# Side-chain choices for a nanobody against a YigZ family protein

How can a binder cover exposed hydrophobic side chains while satisfying the polar groups among them? This site on a YigZ family protein from Mycoplasmatota posed that problem, with aliphatic, aromatic and charged residues interspersed across strands, loops and a helix.

Target sequence: MKLLEIKKSKFYPFLFNVSSKEEVKQIILKIKQEHKKAKHVVYAFIIEQNNTILSGFSDDNEPKGVAGRPLYNLLENKKIINKLIVIVRYFGGIELGKSNLLRAYLQAGKLLF

Starting nanobody (VHH) sequence: QLQLVESGGGLVQAGGSLRLSCTASGRTYVMGWFRQGPGKEREFVARIYINFDKIYYADSVKGRFTISRDNAKNTLYLQMNSLKSEDTAVYYCAASPNREYSPSYDDYSWGKGTRVTVSS

All structures and outcomes described here were computed, and none was measured. Residues are numbered sequentially along each chain, without an antibody numbering scheme. Each round made one substitution in the template, the best design so far, which was replaced only when a variant ranked higher.

## Round 1: P103T

Binder Pro103 rested against target Leu54. With P103T, the nanobody was predicted to bind better, and the variant became the template. Thr103 touched the same leucine, while binder Asp53 lost its salt bridge to target Lys79, so the contacts did not explain the gain.

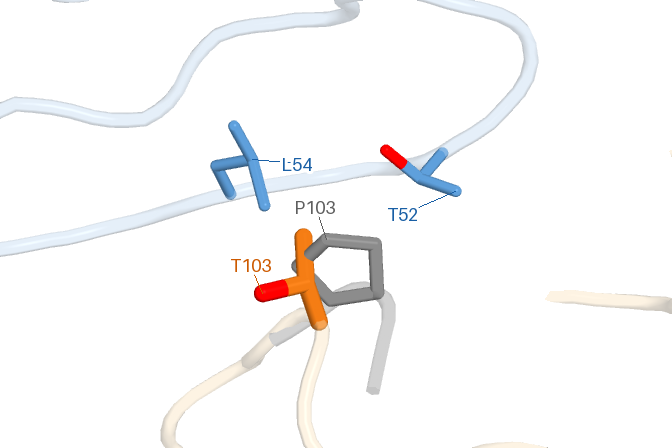
P103T beside target Thr52 and Leu54, with the old side chain gray, the new one orange and target residues blue. In every panel, a dashed line is a polar contact in that particular model; the text goes by what most predictions agree on, which may be fewer bonds.

## Round 2: R47S

Binder Arg47 hydrogen-bonded to the backbone of target Asn51. The predicted consequence of R47S was weakened binding. Ser47 made no lasting contact with the target, probably because it was too short to reach that loop.

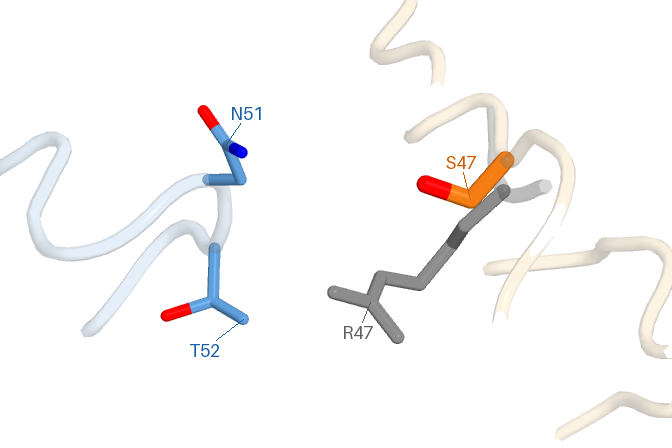
R47S near target Asn51 and Thr52.

## Round 3: E100L

Binder Glu100 lay against target Phe57 and formed a salt bridge with target Arg69. Swapping in leucine gave a stronger predicted binder, which became the template.

Leu100 gave up the salt bridge but nestled against target Ser55, Phe57 and Tyr72. Covering two aromatic rings was plausibly worth more than an ion pair competing with water.

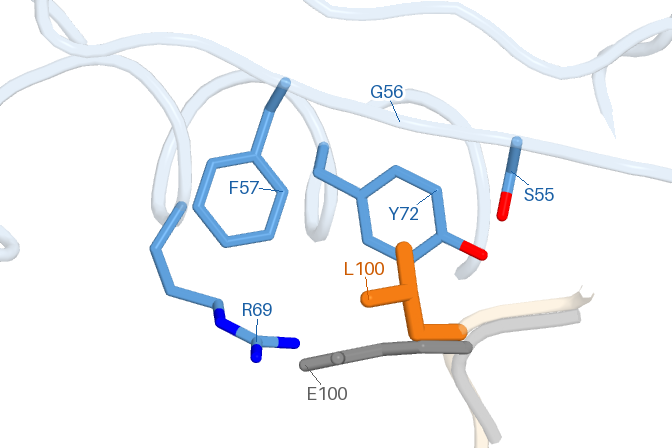
E100L among target Ser55, Gly56, Phe57, Arg69 and Tyr72.

## Round 4: L100F

Binder Leu100 touched target Ser55, Phe57 and Tyr72. L100F seemed to leave predicted affinity where it was, so leucine stayed. Phe100 retained both aromatic partners, suggesting that either hydrophobic shape could cover this patch.

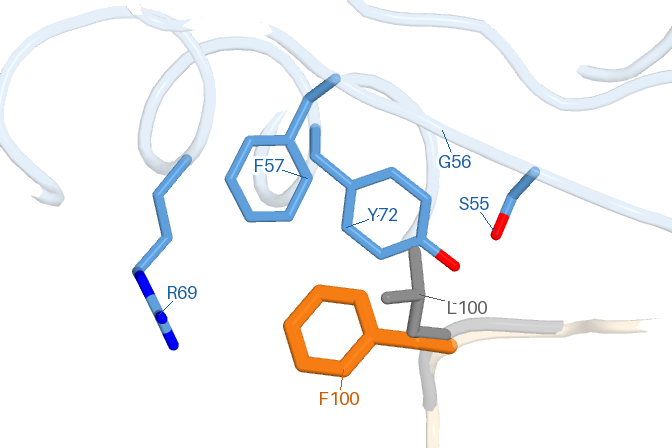
L100F among target Ser55, Gly56, Phe57, Arg69 and Tyr72.

## Round 5: P97A

Binder Pro97 had no persistent contact with the target. Modelled in the complex, the P97A variant was seemingly no different as a binder, and proline was kept. Ala97 also stayed clear of the target, consistent with a position contributing little directly.

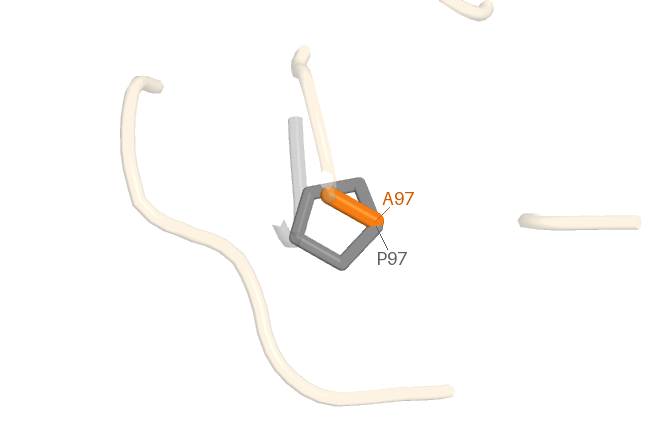
P97A, with no target residue close enough to draw.

## Round 6: Y101K

Binder Tyr101 lay along target Ile53, Leu54 and Ser55, hydrogen-bonding to Ser55 through its backbone and to target Glu76 through its hydroxyl. Relative to the template, Y101K was predicted to be detrimental. Lys101 made only a hydrogen bond from its backbone to target Lys21. A flexible, charged chain apparently could not replace a ring lying along the strand.

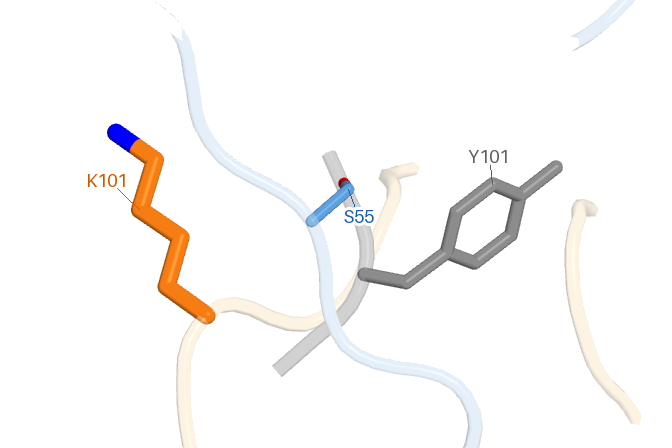
Y101K near target Ser55, with the old binder laid onto the new pose.

## Round 7: Y101H

Binder Tyr101 linked the target's strand to Glu76 on its helix. With Y101H, the nanobody ended up binding worse in the prediction. His101 hydrogen-bonded to the backbone of target Ser55, and through its own backbone to target Lys21, but lost the strand packing and the Glu76 bond. Aromatic character alone seemed insufficient.

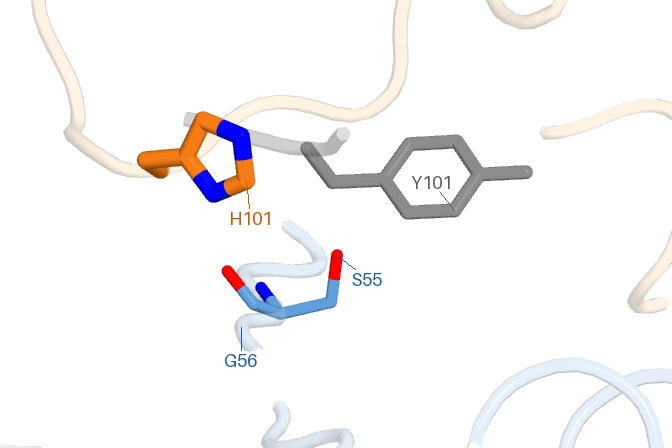
Y101H near target Ser55 and Gly56, with the old binder laid onto the new pose.

## Round 8: Y49T

Binder Tyr49 pressed against target Thr52 and Ile53, hydrogen-bonding to the former's side chain and the latter's backbone. The computed consequence of Y49T was greatly weakened binding. The variant could not be placed reliably on the target, so the contacts could not show whether the ring or its hydrogen bonds mattered more.

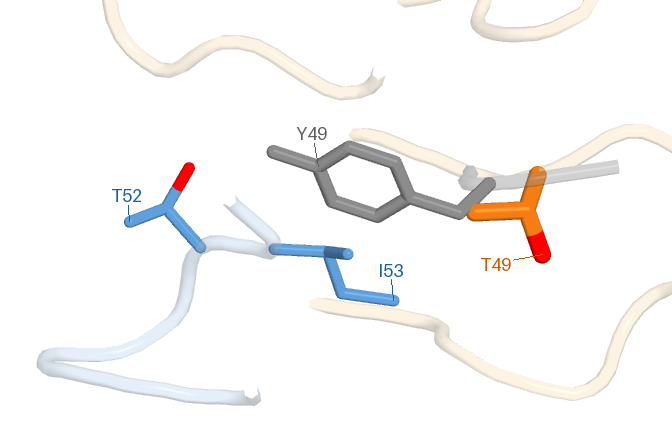
Y49T near target Thr52 and Ile53, with the variant laid onto the earlier design's pose.

## Round 9: Y49F

Binder Tyr49 offered target Thr52 and Ile53 both a ring and a hydroxyl. With phenylalanine swapped in, the nanobody was predicted to bind much like the template, which kept tyrosine. Phe49 preserved the packing without either hydrogen bond. Read alongside Y49T, this pointed to the ring as the important part.

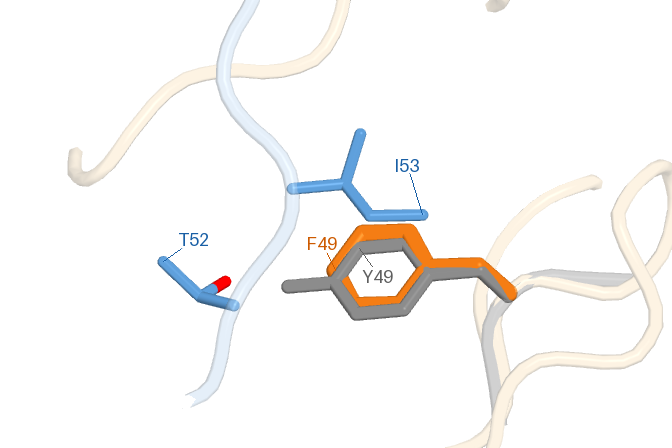
Y49F beside target Thr52 and Ile53.

## Round 10: N51Y

The binder's own Asn51 hydrogen-bonded to the side chain and backbone of target Glu76 and touched target Lys79. N51Y left predicted affinity far lower. Tyr51 leaned on Glu76 with neither bond, and binder Lys54 lost its salt bridge to target Glu48. The bulky ring probably disrupted a close polar fit.

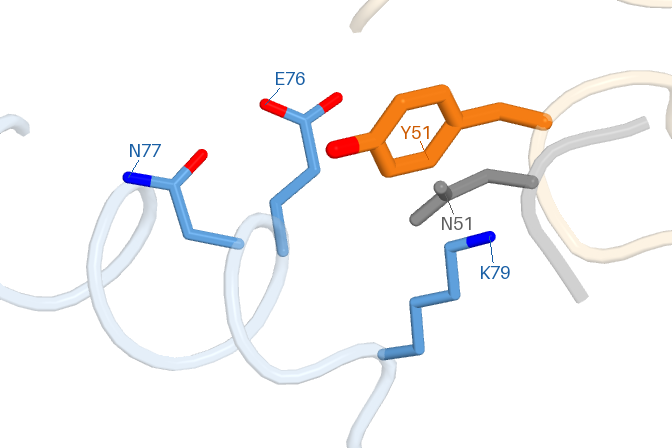
N51Y beside target Glu76, Asn77 and Lys79.

## Round 11: S102T

Binder Ser102 only grazed target Ile53 and Leu54. The modelled S102T variant appeared to bind about as well, and serine remained. Thr102 just brushed Ile53, so its extra methyl group presumably found little to cover.

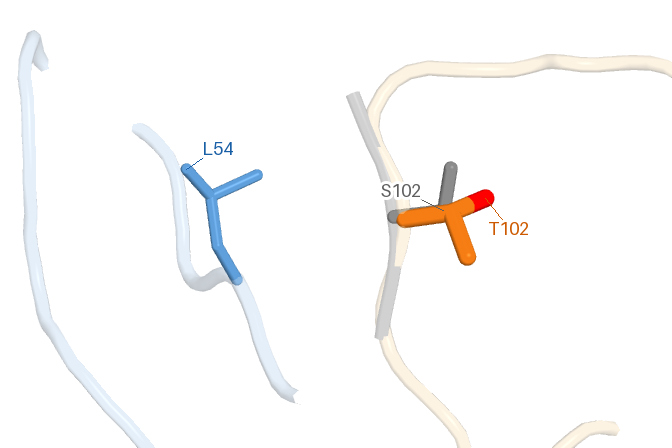
S102T near target Leu54.

## Round 12: N51Q

Binder Asn51 directed its amide toward target Glu76. N51Q was predicted to be neutral for binding and was not carried forward. Gln51 touched Glu76 and kept a hydrogen bond to its side chain, suggesting that a longer amide could serve the same role.

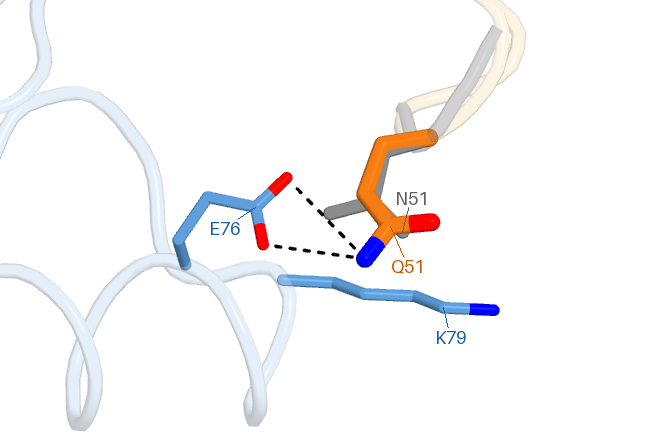
N51Q beside target Glu76 and Lys79.

## Round 13: N51K

Binder Asn51 contacted both acidic Glu76 and basic Lys79 on the target. With N51K, the nanobody was expected to bind worse. Lys51 touched Glu76 but formed neither a hydrogen bond nor a salt bridge with it. An opposite charge apparently could not stand in for a well-placed amide.

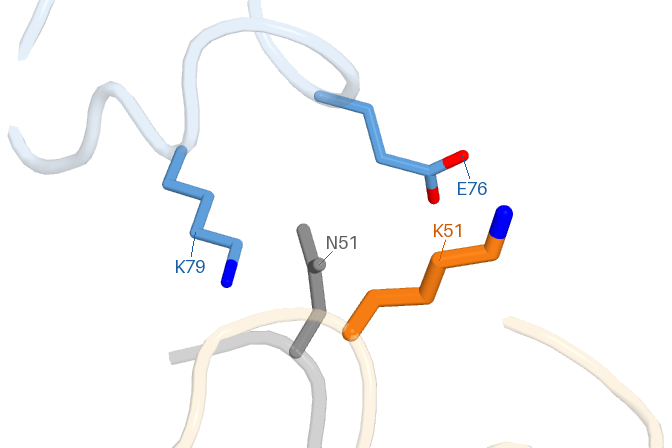
N51K beside target Glu76 and Lys79.

## Round 14: N51A

Binder Asn51 held target Glu76 through hydrogen bonds. The modelled consequence of N51A was weaker binding. Ala51 still touched Glu76, but its methyl group could donate no bond. Since a small residue also fell short, bulk alone seemed unlikely to explain the losses at this position.

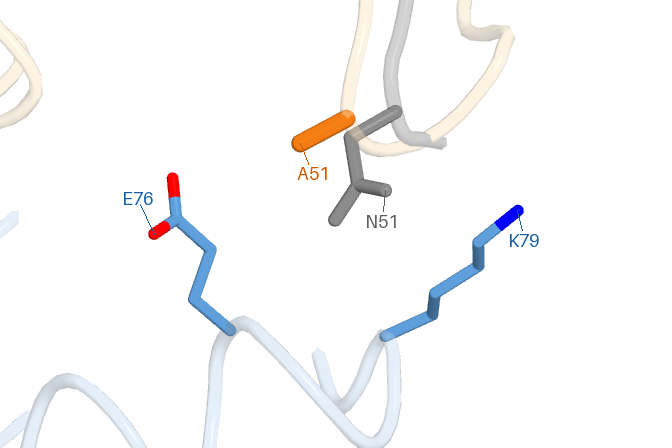
N51A beside target Glu76 and Lys79.

## Round 15: Y56L

Binder Tyr56 rested on target Glu48 and Asn51 and hydrogen-bonded to that glutamate. Swapping in leucine produced a far weaker predicted binder. Leu56 touched both residues and target Thr52, but the hydrogen bond vanished, the nanobody shifted, and binder Phe52 lost contact with target Ile53. Tyrosine may have set the binder's orientation against this polar patch.

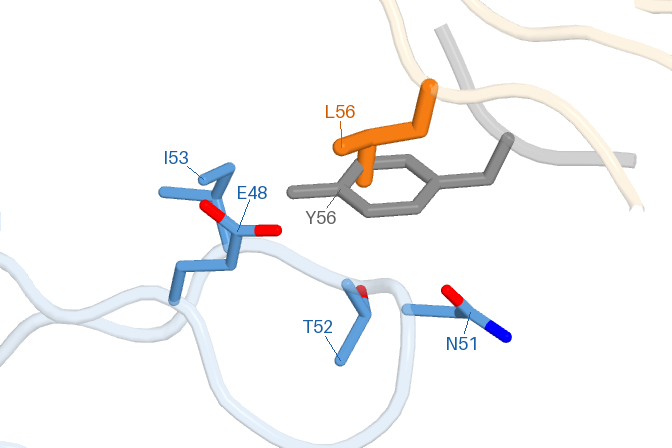
Y56L among target Glu48, Asn51, Thr52 and Ile53.

## Round 16: F52L

Binder Phe52 sat against target Ile46, Ile53, Lys79 and Ile81. F52L left predicted affinity higher, and the variant became the template.

Leu52 kept all three isoleucines and touched target Glu76 instead of Lys79, while binder Asp53 settled against that lysine. A smaller, branched side chain may have fitted this aliphatic cluster better than a rigid ring.

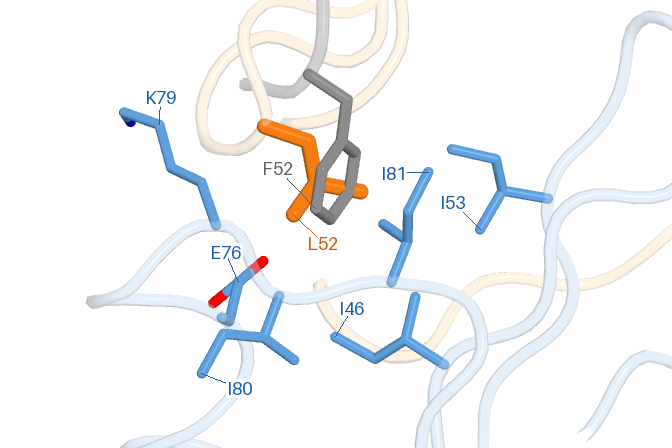
F52L among target Ile46, Ile53, Glu76, Lys79, Ile80 and Ile81.

## Round 17: Y101V

In the new template, binder Tyr101 still spanned target Ile53 to Ser55 and reached target Glu76. Modelled with the target, the Y101V variant was seemingly a weaker binder. Val101 made only a hydrogen bond from its backbone to target Lys21, suggesting that hydrophobicity without tyrosine's reach was not enough.

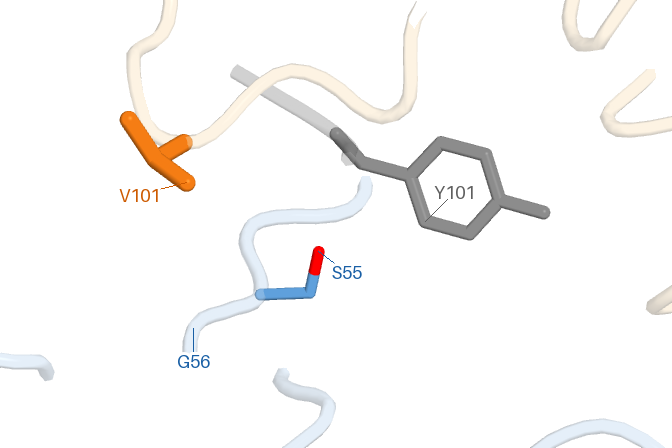
Y101V near target Ser55 and Gly56, with the old binder laid onto the new pose.

## Round 18: K54R

Binder Lys54 formed a salt bridge with target Glu48 and touched target Ile53. K54R was computed to be neutral for binding, so lysine stayed. Arg54 lay against target Ile53 and Ile81, and the added packing may have offset the missing salt bridge.

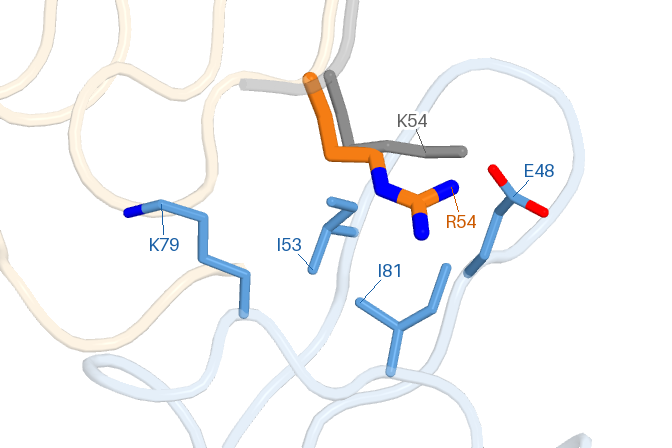
K54R among target Glu48, Ile53, Lys79 and Ile81.

## Round 19: L100G

Binder Leu100 covered target Phe57 and Tyr72. With L100G, the nanobody ended up with poorer predicted binding. Gly100 hydrogen-bonded to target Ser55 through its backbone but touched neither ring, supporting the inference that this position needed hydrophobic bulk.

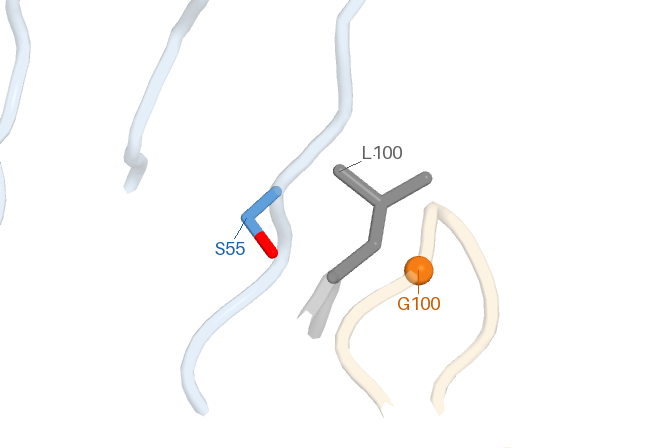
L100G near target Ser55, with the old binder laid onto the new pose.

## The resulting design: F52L/E100L/P103T

The best design of the series carried F52L/E100L/P103T. It was predicted to bind far better than the starting nanobody, and its interface was modelled with confidence.

Final sequence: QLQLVESGGGLVQAGGSLRLSCTASGRTYVMGWFRQGPGKEREFVARIYINLDKIYYADSVKGRFTISRDNAKNTLYLQMNSLKSEDTAVYYCAASPNRLYSTSYDDYSWGKGTRVTVSS

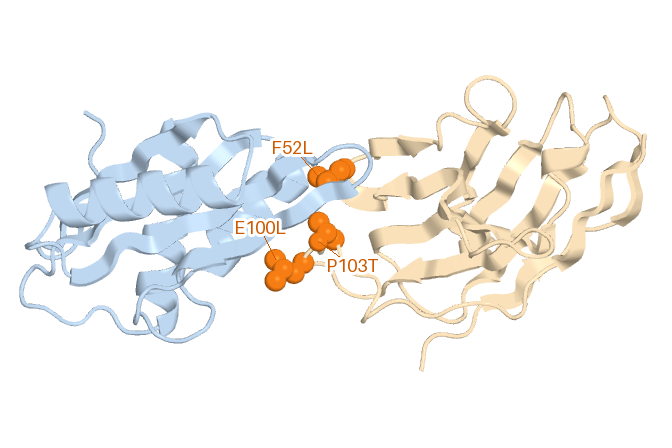
The whole final complex, with the target pale blue, the binder pale orange and the F52L/E100L/P103T side chains as orange spheres.

## What this target wants from a binder

The predictions favored hydrophobic side chains at two binder positions: leucine at 52 against the target's three isoleucines, and leucine or phenylalanine at 100 over target Phe57 and Tyr72. Three binder rings also appeared to carry the interface. Position 49 accepted tyrosine or phenylalanine, while 56 and 101 did best with tyrosines, which combined packing with hydrogen bonds to target Glu48 and Glu76, respectively.

Among the binder's polar residues, the predictions favored arginine at 47, an amide at 51 beside target Glu76 and, for unclear reasons, threonine at 103. The modest substitutions tried at binder positions 54, 97 and 102 made little difference.

The predictions argued most strongly against threonine at binder position 49, tyrosine at 51 and leucine at 56. They also disfavored serine at 47, lysine or alanine at 51, glutamate or glycine at 100, and lysine, histidine or valine at 101.